# Shaping a nanobody to a helical face of a transglycosylase

A protein surface that mixes hydrocarbon with charge poses a double problem: a binder must cover the nonpolar side chains without stranding polar groups away from water. The site considered here, on a transglycosylase SLT domain-containing protein from an unclassified Synechococcus, was such a surface, with methionine, valine and isoleucine lying near arginine and acidic residues. All structures and effects on binding described below came from prediction, not from experiment.

Target sequence: MLTAIRQVWPAAHHESAIRLARLESGLSPTARGCAGACLGLFQIHYSANRQLMAAMGIHTPDQLLDPVVNSTVAYRLFRESGWSPWGGQP

Starting nanobody, of 120 residues: QVQLQESGGGLVQAGGSLRLSCAASGSIFSIYFMDWDRQAPGKQRELVATIYANGSTRYADSVKGRFTISRDNAKNTVYLQMNSLKPEDTAVYYCNALILTRGGISRTYWGQGTQVTVSS

Computed backbone of the complex, before any changes:
């Protein structure tokens, strides 16, 4: 679980990313929130991110339960929008 | 089991061109995307260009119109054509990818980097 974050995120952001994943999912790669619409470590909303999902070849929401995939999607969202996809948290 | 190997770096004069290659080899089922990143001395690593599984591309603003990412799917190889090079493009360029292995595990992989130096 922490390996998926450390492998993907730069060292400068490890503490913040881990803190966010704890807040979002309790570091659970199989967590489901938002009535099932938010998935995995970073609680990625599949249908809200349909363009990125299609671009990556992610065709089912359950692919976001893979911790490395989820962590990578989260980092890409962070690169584009900072922490705003998570309401400004960690 | 999966390796990324960059090539094509070197020394070039400002205004010149280089083409970088990144070959992915090993037990690959599919590739979600491949990126070029760069890191100049004393600077943070910067995402330069991405090519996604569906062929769509994204570029950093600093390289738009000068750099082109492309892919040969038969060879699992990605290219970065760098035109109109500037001294500020000087960096180590890294290939990286998110890859689904044939064992069903998704992992990130990074190449070792290739130096690009643009002299004024």
């Amino acid at each position: 679980m922490l390996t998926a974050i450390r492998q993907v995120w730069p060292a400068a952001h490890h503490e913040s990313a881990i803190r966010l994943a704890r807040l979002e999912s309790g570091l659970s790669p199989t967590a489901r929130g938002c009535a099932g619409a938010c998935l995995g470590l970073f609680q990625i909303h599949y249908s809200a991110n349909r363009q990125l999902m299609a671009a990556m070849g992610i065709h089912t929401p359950d692919q976001l339960l893979d911790p490395v995939v989820n962590s990578t999607v989260a980092y890409r969202l962070f690169r584009e929008s900072g922490w705003s996809p998570w309401g400004g948290q960690p | 089991q999966v390796q990324l190997q960059e090539s094509g770096g070197g020394l070039v004069q400002a205004g010149g061109s280089l083409r970088l290659s990144c070959a992915a080899s090993g037990s690959i089922f599919s590739i979600y995307f491949m990126d070029w990143d760069r890191q100049a001395p004393g600077k943070q690593r910067e995402l330069v260009a991405t090519i996604y599984a569906n062929g769509s591309t994204r570029y950093a603003d600093s390289v738009k119109g000068r750099f082109t990412i492309s892919r040969d799917n038969a060879k699992n190889t990605v290219y970065l054509q760098m035109n109109s090079l500037k001294p500020e493009d000087t960096a180590v360029y890294y290939c990286n990818a998110l890859i689904l292995t044939r064992g069903g595990i998704s992992r990130t992989y990074w190449g070792q980097g290739t130096q690009v130096t643009v002299s004024s």

Residues are numbered sequentially along each chain rather than by an antibody scheme. Each design was compared with the template, the best nanobody up to that point. Substituted residues always belong to the binder.

## Design 1

Y32→K and F33→Q replaced neighboring aromatics in CDR1. Y32 had rested against target M56, I58 and V69, and F33 against target M56, T72 and R76. The calculation strongly disfavored the pair, and no reliable complex emerged. Polar side chains probably made a poor cover for this largely nonpolar patch.

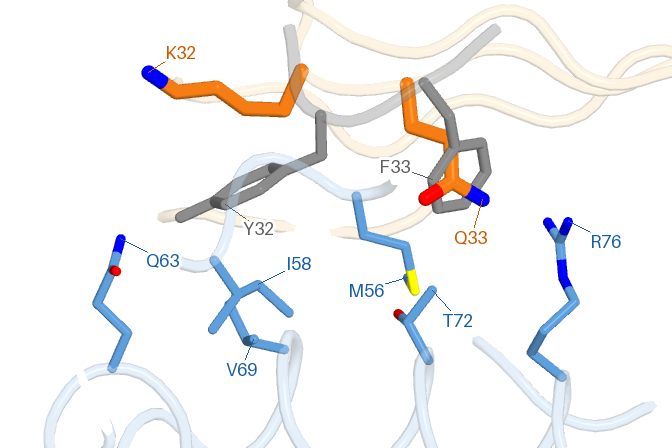
Y32→K and F33→Q near target M56, I58, V69, T72 and R76, with old side chains gray, new ones orange and target residues blue. Throughout, dashed lines are the polar contacts of just the one model drawn; the description keeps to bonds found in a majority of the models.

## Design 2

N54→D in CDR2 accompanied S106→N and T108→L in CDR3. N54 had made a backbone hydrogen bond with target A55, while S106 and T108 had hydrogen-bonded to target D66 and Q7, respectively. This design was strongly favored and became the template.

D54 preserved the backbone bond. N106 still bonded to target D66 and now also lay against it and V69. L108 gave up the side-chain bond to target Q7, kept the backbone one, and nestled against Q7 and V8. The added packing plausibly helped, although no single substitution could be credited.

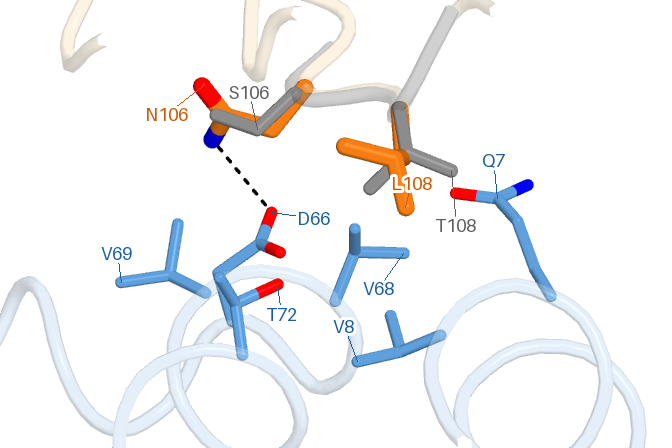
T108→L and S106→N beside target Q7, V8, D66 and V69.

## Design 3

F33→W enlarged the ring facing target M56, T72 and R76, and R107→H changed a CDR3 residue that only grazed target Q7 and V68. The result was heavily disfavored. W33 reached the same partners, but binder Y32 lost target M56 and V69, and binder Y52 lost its hydrogen bond to target R76. The larger ring may have disturbed its neighbors.

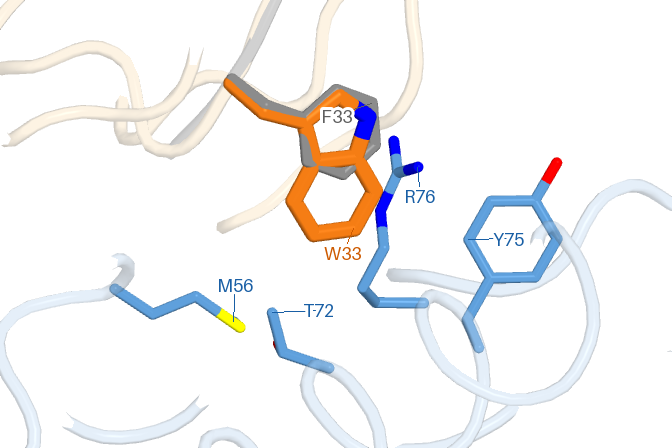
F33→W by target M56, T72 and R76, with the old binder overlaid on the new pose.

## Design 4

F33→Y was combined with A53→G and G103→S. Besides the F33 contacts, this involved A53, which touched target M56 and shared a backbone hydrogen bond with target A55; G103 had no lasting partner. The calculation disfavored the set by a wide margin. The binder shifted, Y33 lost target T72, and G53 held no steady contact. New polar links to target R79 and E80 apparently could not repay the lost packing.

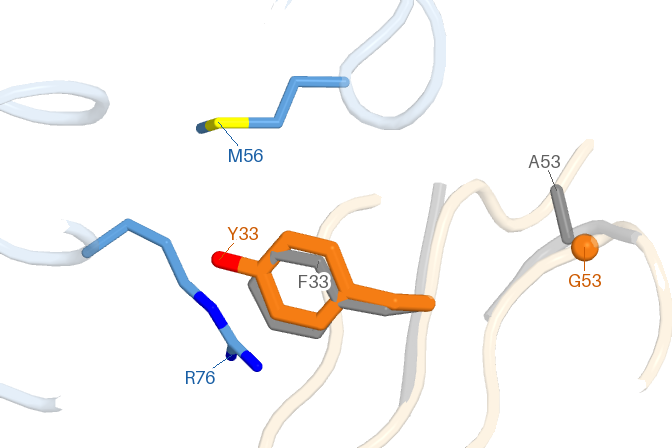
F33→Y and A53→G near target M56 and R76, with the old binder overlaid on the new pose.

## Design 5

Y52→Q removed a CDR2 ring that lay across target L52, A55, M56 and R76 and hydrogen-bonded to the arginine. This lone substitution was strongly disfavored, leaving no dependable pose. Glutamine can form hydrogen bonds too, so the broad ring surface was probably what it failed to replace.

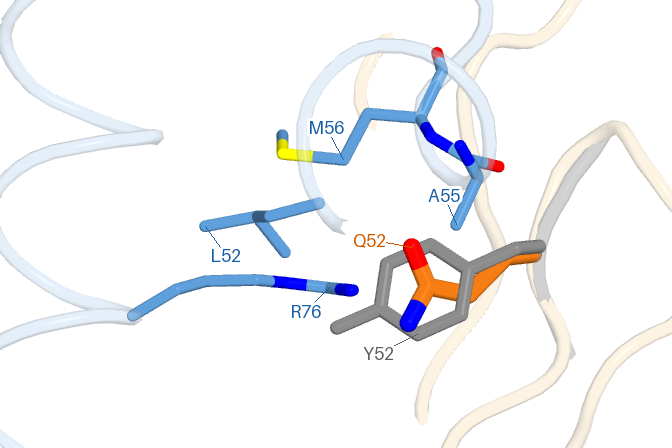
Y52→Q beside target L52, A55, M56 and R76.

## Design 6

F33→Y returned with S56→V and N106→Q. Binder S56 had merely brushed target A55, whereas N106 had engaged target D66 and V69. Again the calculation came out firmly against the design. The pose moved, Y33 lost target T72, and Q106 no longer bonded to target D66. As in design 4, binder Y32 left target I58 and V69, suggesting that the shared tyrosine at 33 contributed to the shift.

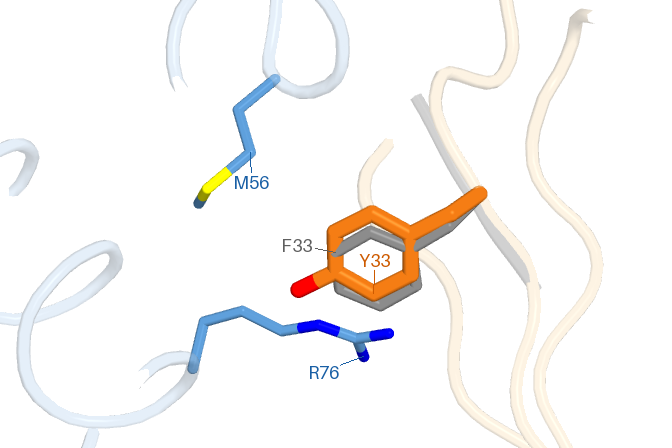
F33→Y near target M56 and R76, with the old binder overlaid on the new pose.

## Design 7

Y32→Q, Y52→W and N106→Q altered all three CDRs. The two tyrosines had shared target M56, and N106 had bonded to target D66. The combination was sharply disfavored and could not be placed with confidence. Lost nonpolar cover or excess bulk might each have been responsible.

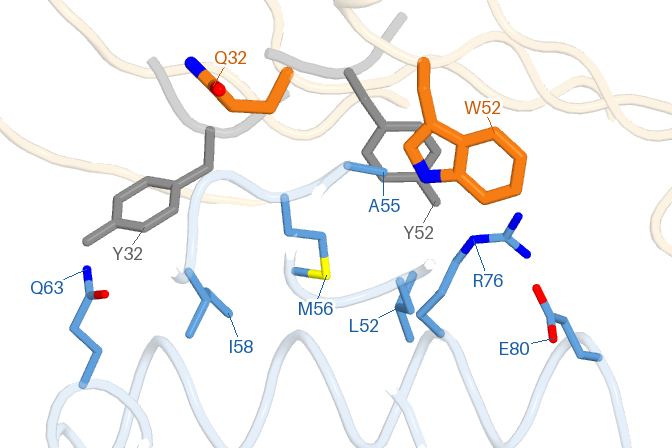
Y52→W and Y32→Q around target L52, M56, I58 and R76.

## Design 8

F33→D put a carboxylate in place of the ring touching target M56, T72 and R76. The calculation strongly disfavored it and found no convincing pose. Although aspartate can pair with arginine, it is short and costly to strip of water; the position seemed to need nonpolar contact more than complementary charge.

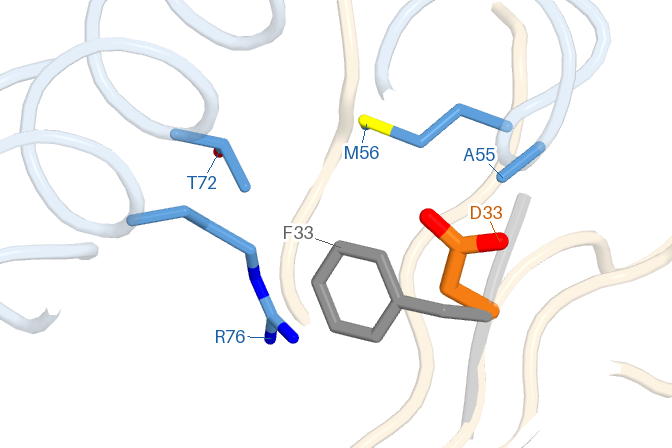
F33→D near target M56, T72 and R76, with the variant overlaid on the earlier design's pose.

## Design 9

F33→Y was joined by R58→Y and L108→F. In the template, binder R58 made only glancing contact with target E80, and L108 sat against target Q7 and V8. The outcome was strongly disfavored. Yet Y33 kept the partners of F33 and bonded to target R76, while F108 additionally reached target T72. Y58 found no partner and binder Y32 lost target V69, but the contacts did not clearly explain so large a penalty.

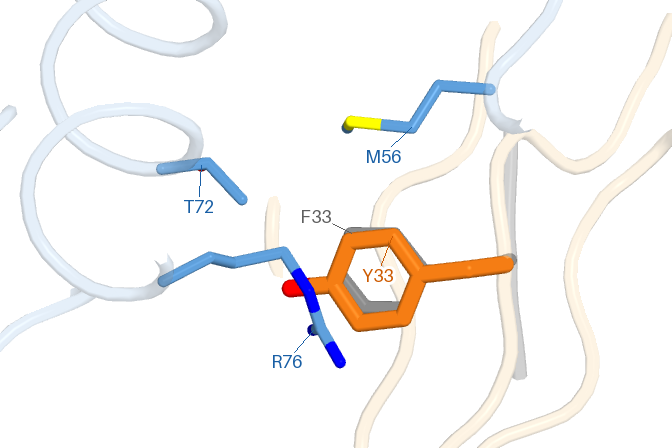
F33→Y facing target M56, T72 and R76.

## Design 10

L108→N exchanged the leucine on target Q7 and V8 for a polar residue of similar size. The calculation weighed heavily against it. N108 retained those contacts and even added a hydrogen bond to target T72, while binder Y32 lost target V69. Burying an amide beside valine probably cost more than the bond returned.

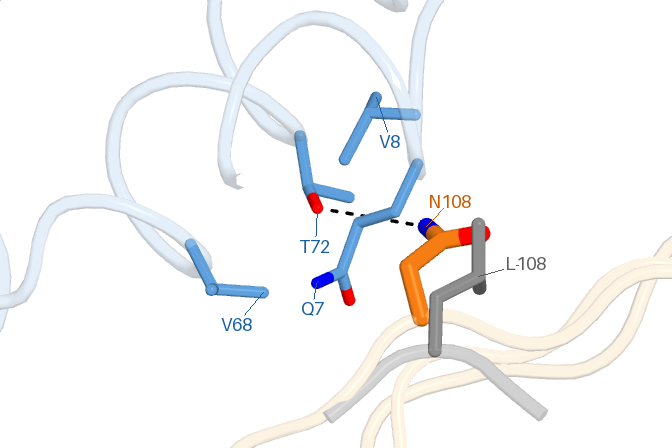
L108→N beside target Q7, V8 and T72.

## Design 11

F33→M, D35→N and L98→R came together. F33 and the CDR3 residue L98 had both touched target T72, and D35 had formed a salt bridge with target R76. The trio was strongly disfavored, with no credible complex. A positive charge at the nonpolar position 98 was a plausible cause, though it was not tested alone.

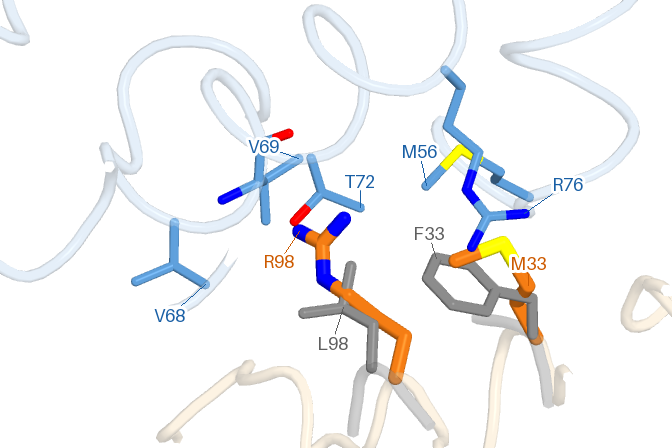
L98→R and F33→M near target V68, V69, T72 and R76, with the variant overlaid on the earlier design's pose.

## Design 12

F33→M was next paired with T101→L, at a CDR3 position without steady target contact. The calculation favored this design, which became the template.

M33 kept target T72 and R76 but released M56, and L101 still had no partner. Binder L98 gained target V68 and V69, and framework Q44 met target A12, although binder T50 and Y52 lost their hydrogen bonds to target R76. Flexible methionine may have let the surfaces settle together, but a contribution from L101 could not be excluded.

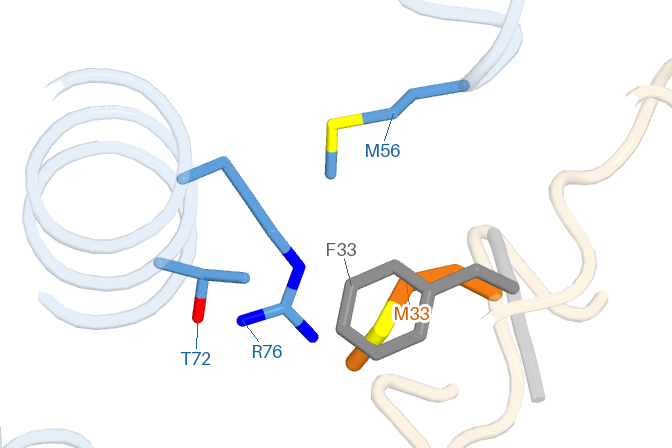
F33→M by target M56, T72 and R76.

## Design 13

Y32→L and L98→F were combined with the reversion D54→N. Y32 had covered target M56 and I58, L98 had touched target V68, V69 and T72, and D54 had bonded to the backbone of target A55. The design was markedly disfavored and lacked a trustworthy pose. Both new packing residues were hydrophobic, which suggested that shape mattered too.

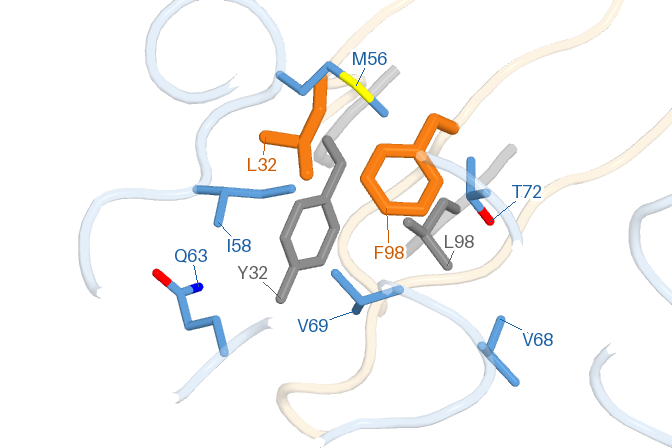
L98→F and Y32→L near target M56, I58, V68, V69 and T72.

## Design 14

Y32→N and Y52→L removed both rings bordering target M56, while D35→E lengthened the acid paired with target R76. The calculation strongly disfavored these substitutions and settled on no reliable arrangement. Loss of the rings was a likely cause, consistent with design 5.

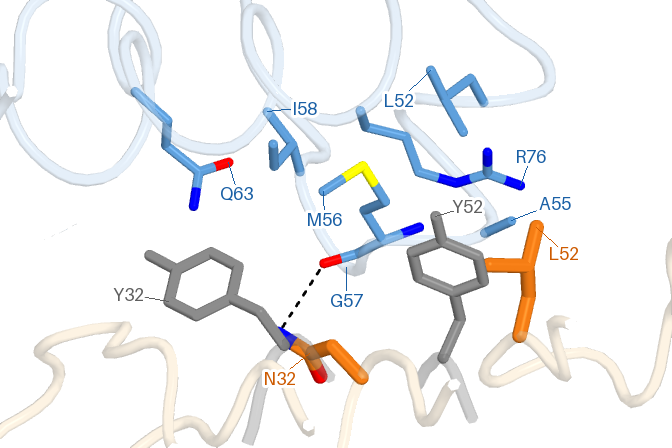
Y32→N and Y52→L around target L52, A55, M56 and I58.

## Design 15

D35→G deleted the side chain that formed the salt bridge to target R76. Favored by the calculation, this design became the template.

G35 made no lasting contact, but framework L47 now lay against target R76, and binder T50 regained its hydrogen bond to it. Removing the aspartate may have made room for the arginine and spared the cost of dehydrating a carboxylate. A salt bridge need not be a net gain.

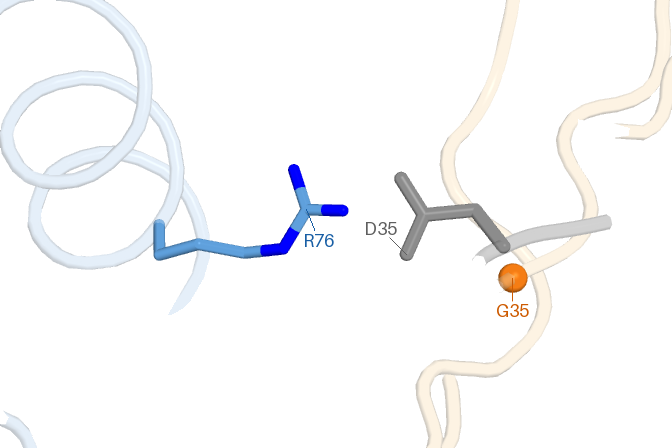
D35→G opposite target R76.

## Design 16

F29→S, Y32→L and N106→I were introduced together. F29 had no steady partner, Y32 touched target M56 and I58, and N106 engaged target D66 and V69. The calculation disfavored the design by a large margin. L32 kept only target M56, I106 kept only target V69, and binder L98 lost both target valines. The aliphatic replacements apparently matched neither the reach of tyrosine nor the hydrogen bonding of asparagine.

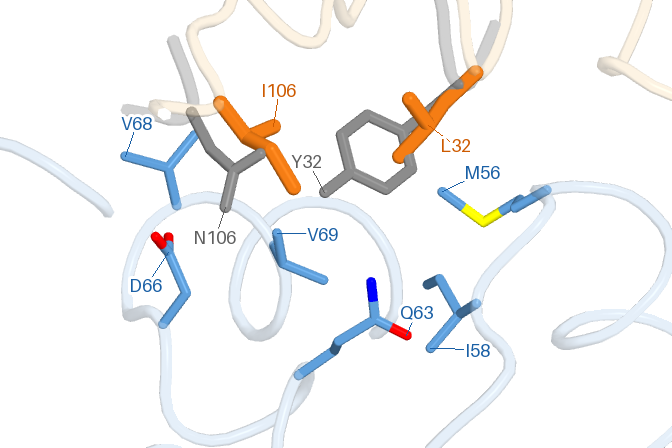
Y32→L and N106→I near target M56, I58, D66 and V69.

## What the target asked of a binder

Design 15 was the best overall, strongly favored over the start and with a confidently predicted interface. It carried F33→M, D35→G, N54→D, T101→L, S106→N and T108→L.

Final sequence: QVQLQESGGGLVQAGGSLRLSCAASGSIFSIYMMGWDRQAPGKQRELVATIYADGSTRYADSVKGRFTISRDNAKNTVYLQMNSLKPEDTAVYYCNALILLRGGINRLYWGQGTQVTVSS

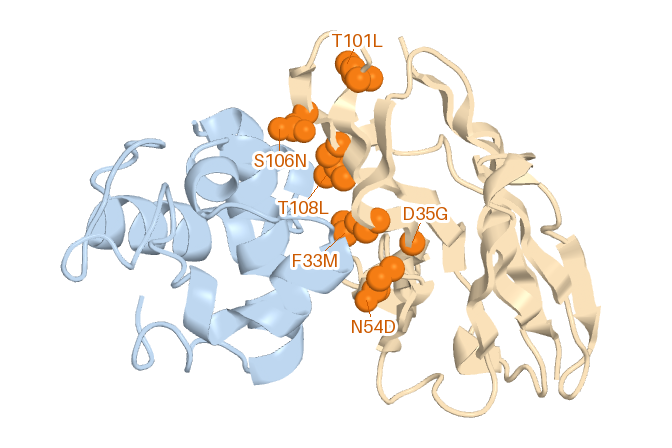
The final complex, with the target pale blue, the binder pale orange and side chains that differ from the start as orange spheres.

The predictions favored tyrosines at binder positions 32 and 52, covering target M56 and its nonpolar neighbors. They preferred methionine or phenylalanine at 33, against target T72 and R76, and leucines at 98 and 108, against target V68 and V69 and target Q7 and V8, respectively. Glycine at 35 was preferred to aspartate, with binder L47 and T50 attending to target R76.

Polar contacts completed the modelled interface. Binder A53 and D54 bonded to the backbone of target A55, N106 to target D66, and framework R45 and W110 to the backbone of target V8 and Q7. Binder R58 paired with target E80.

The clearest things to avoid, each disfavored on its own, were aspartate at 33, glutamine at 52 and asparagine at 108. Designs with a larger ring at 33, or any replacement at 32, 98 or the asparagine at 106, also fared poorly, though always with other substitutions present. Overall, the predictions favored well-fitted nonpolar packing over extra hydrogen bonds or charges gained at its expense.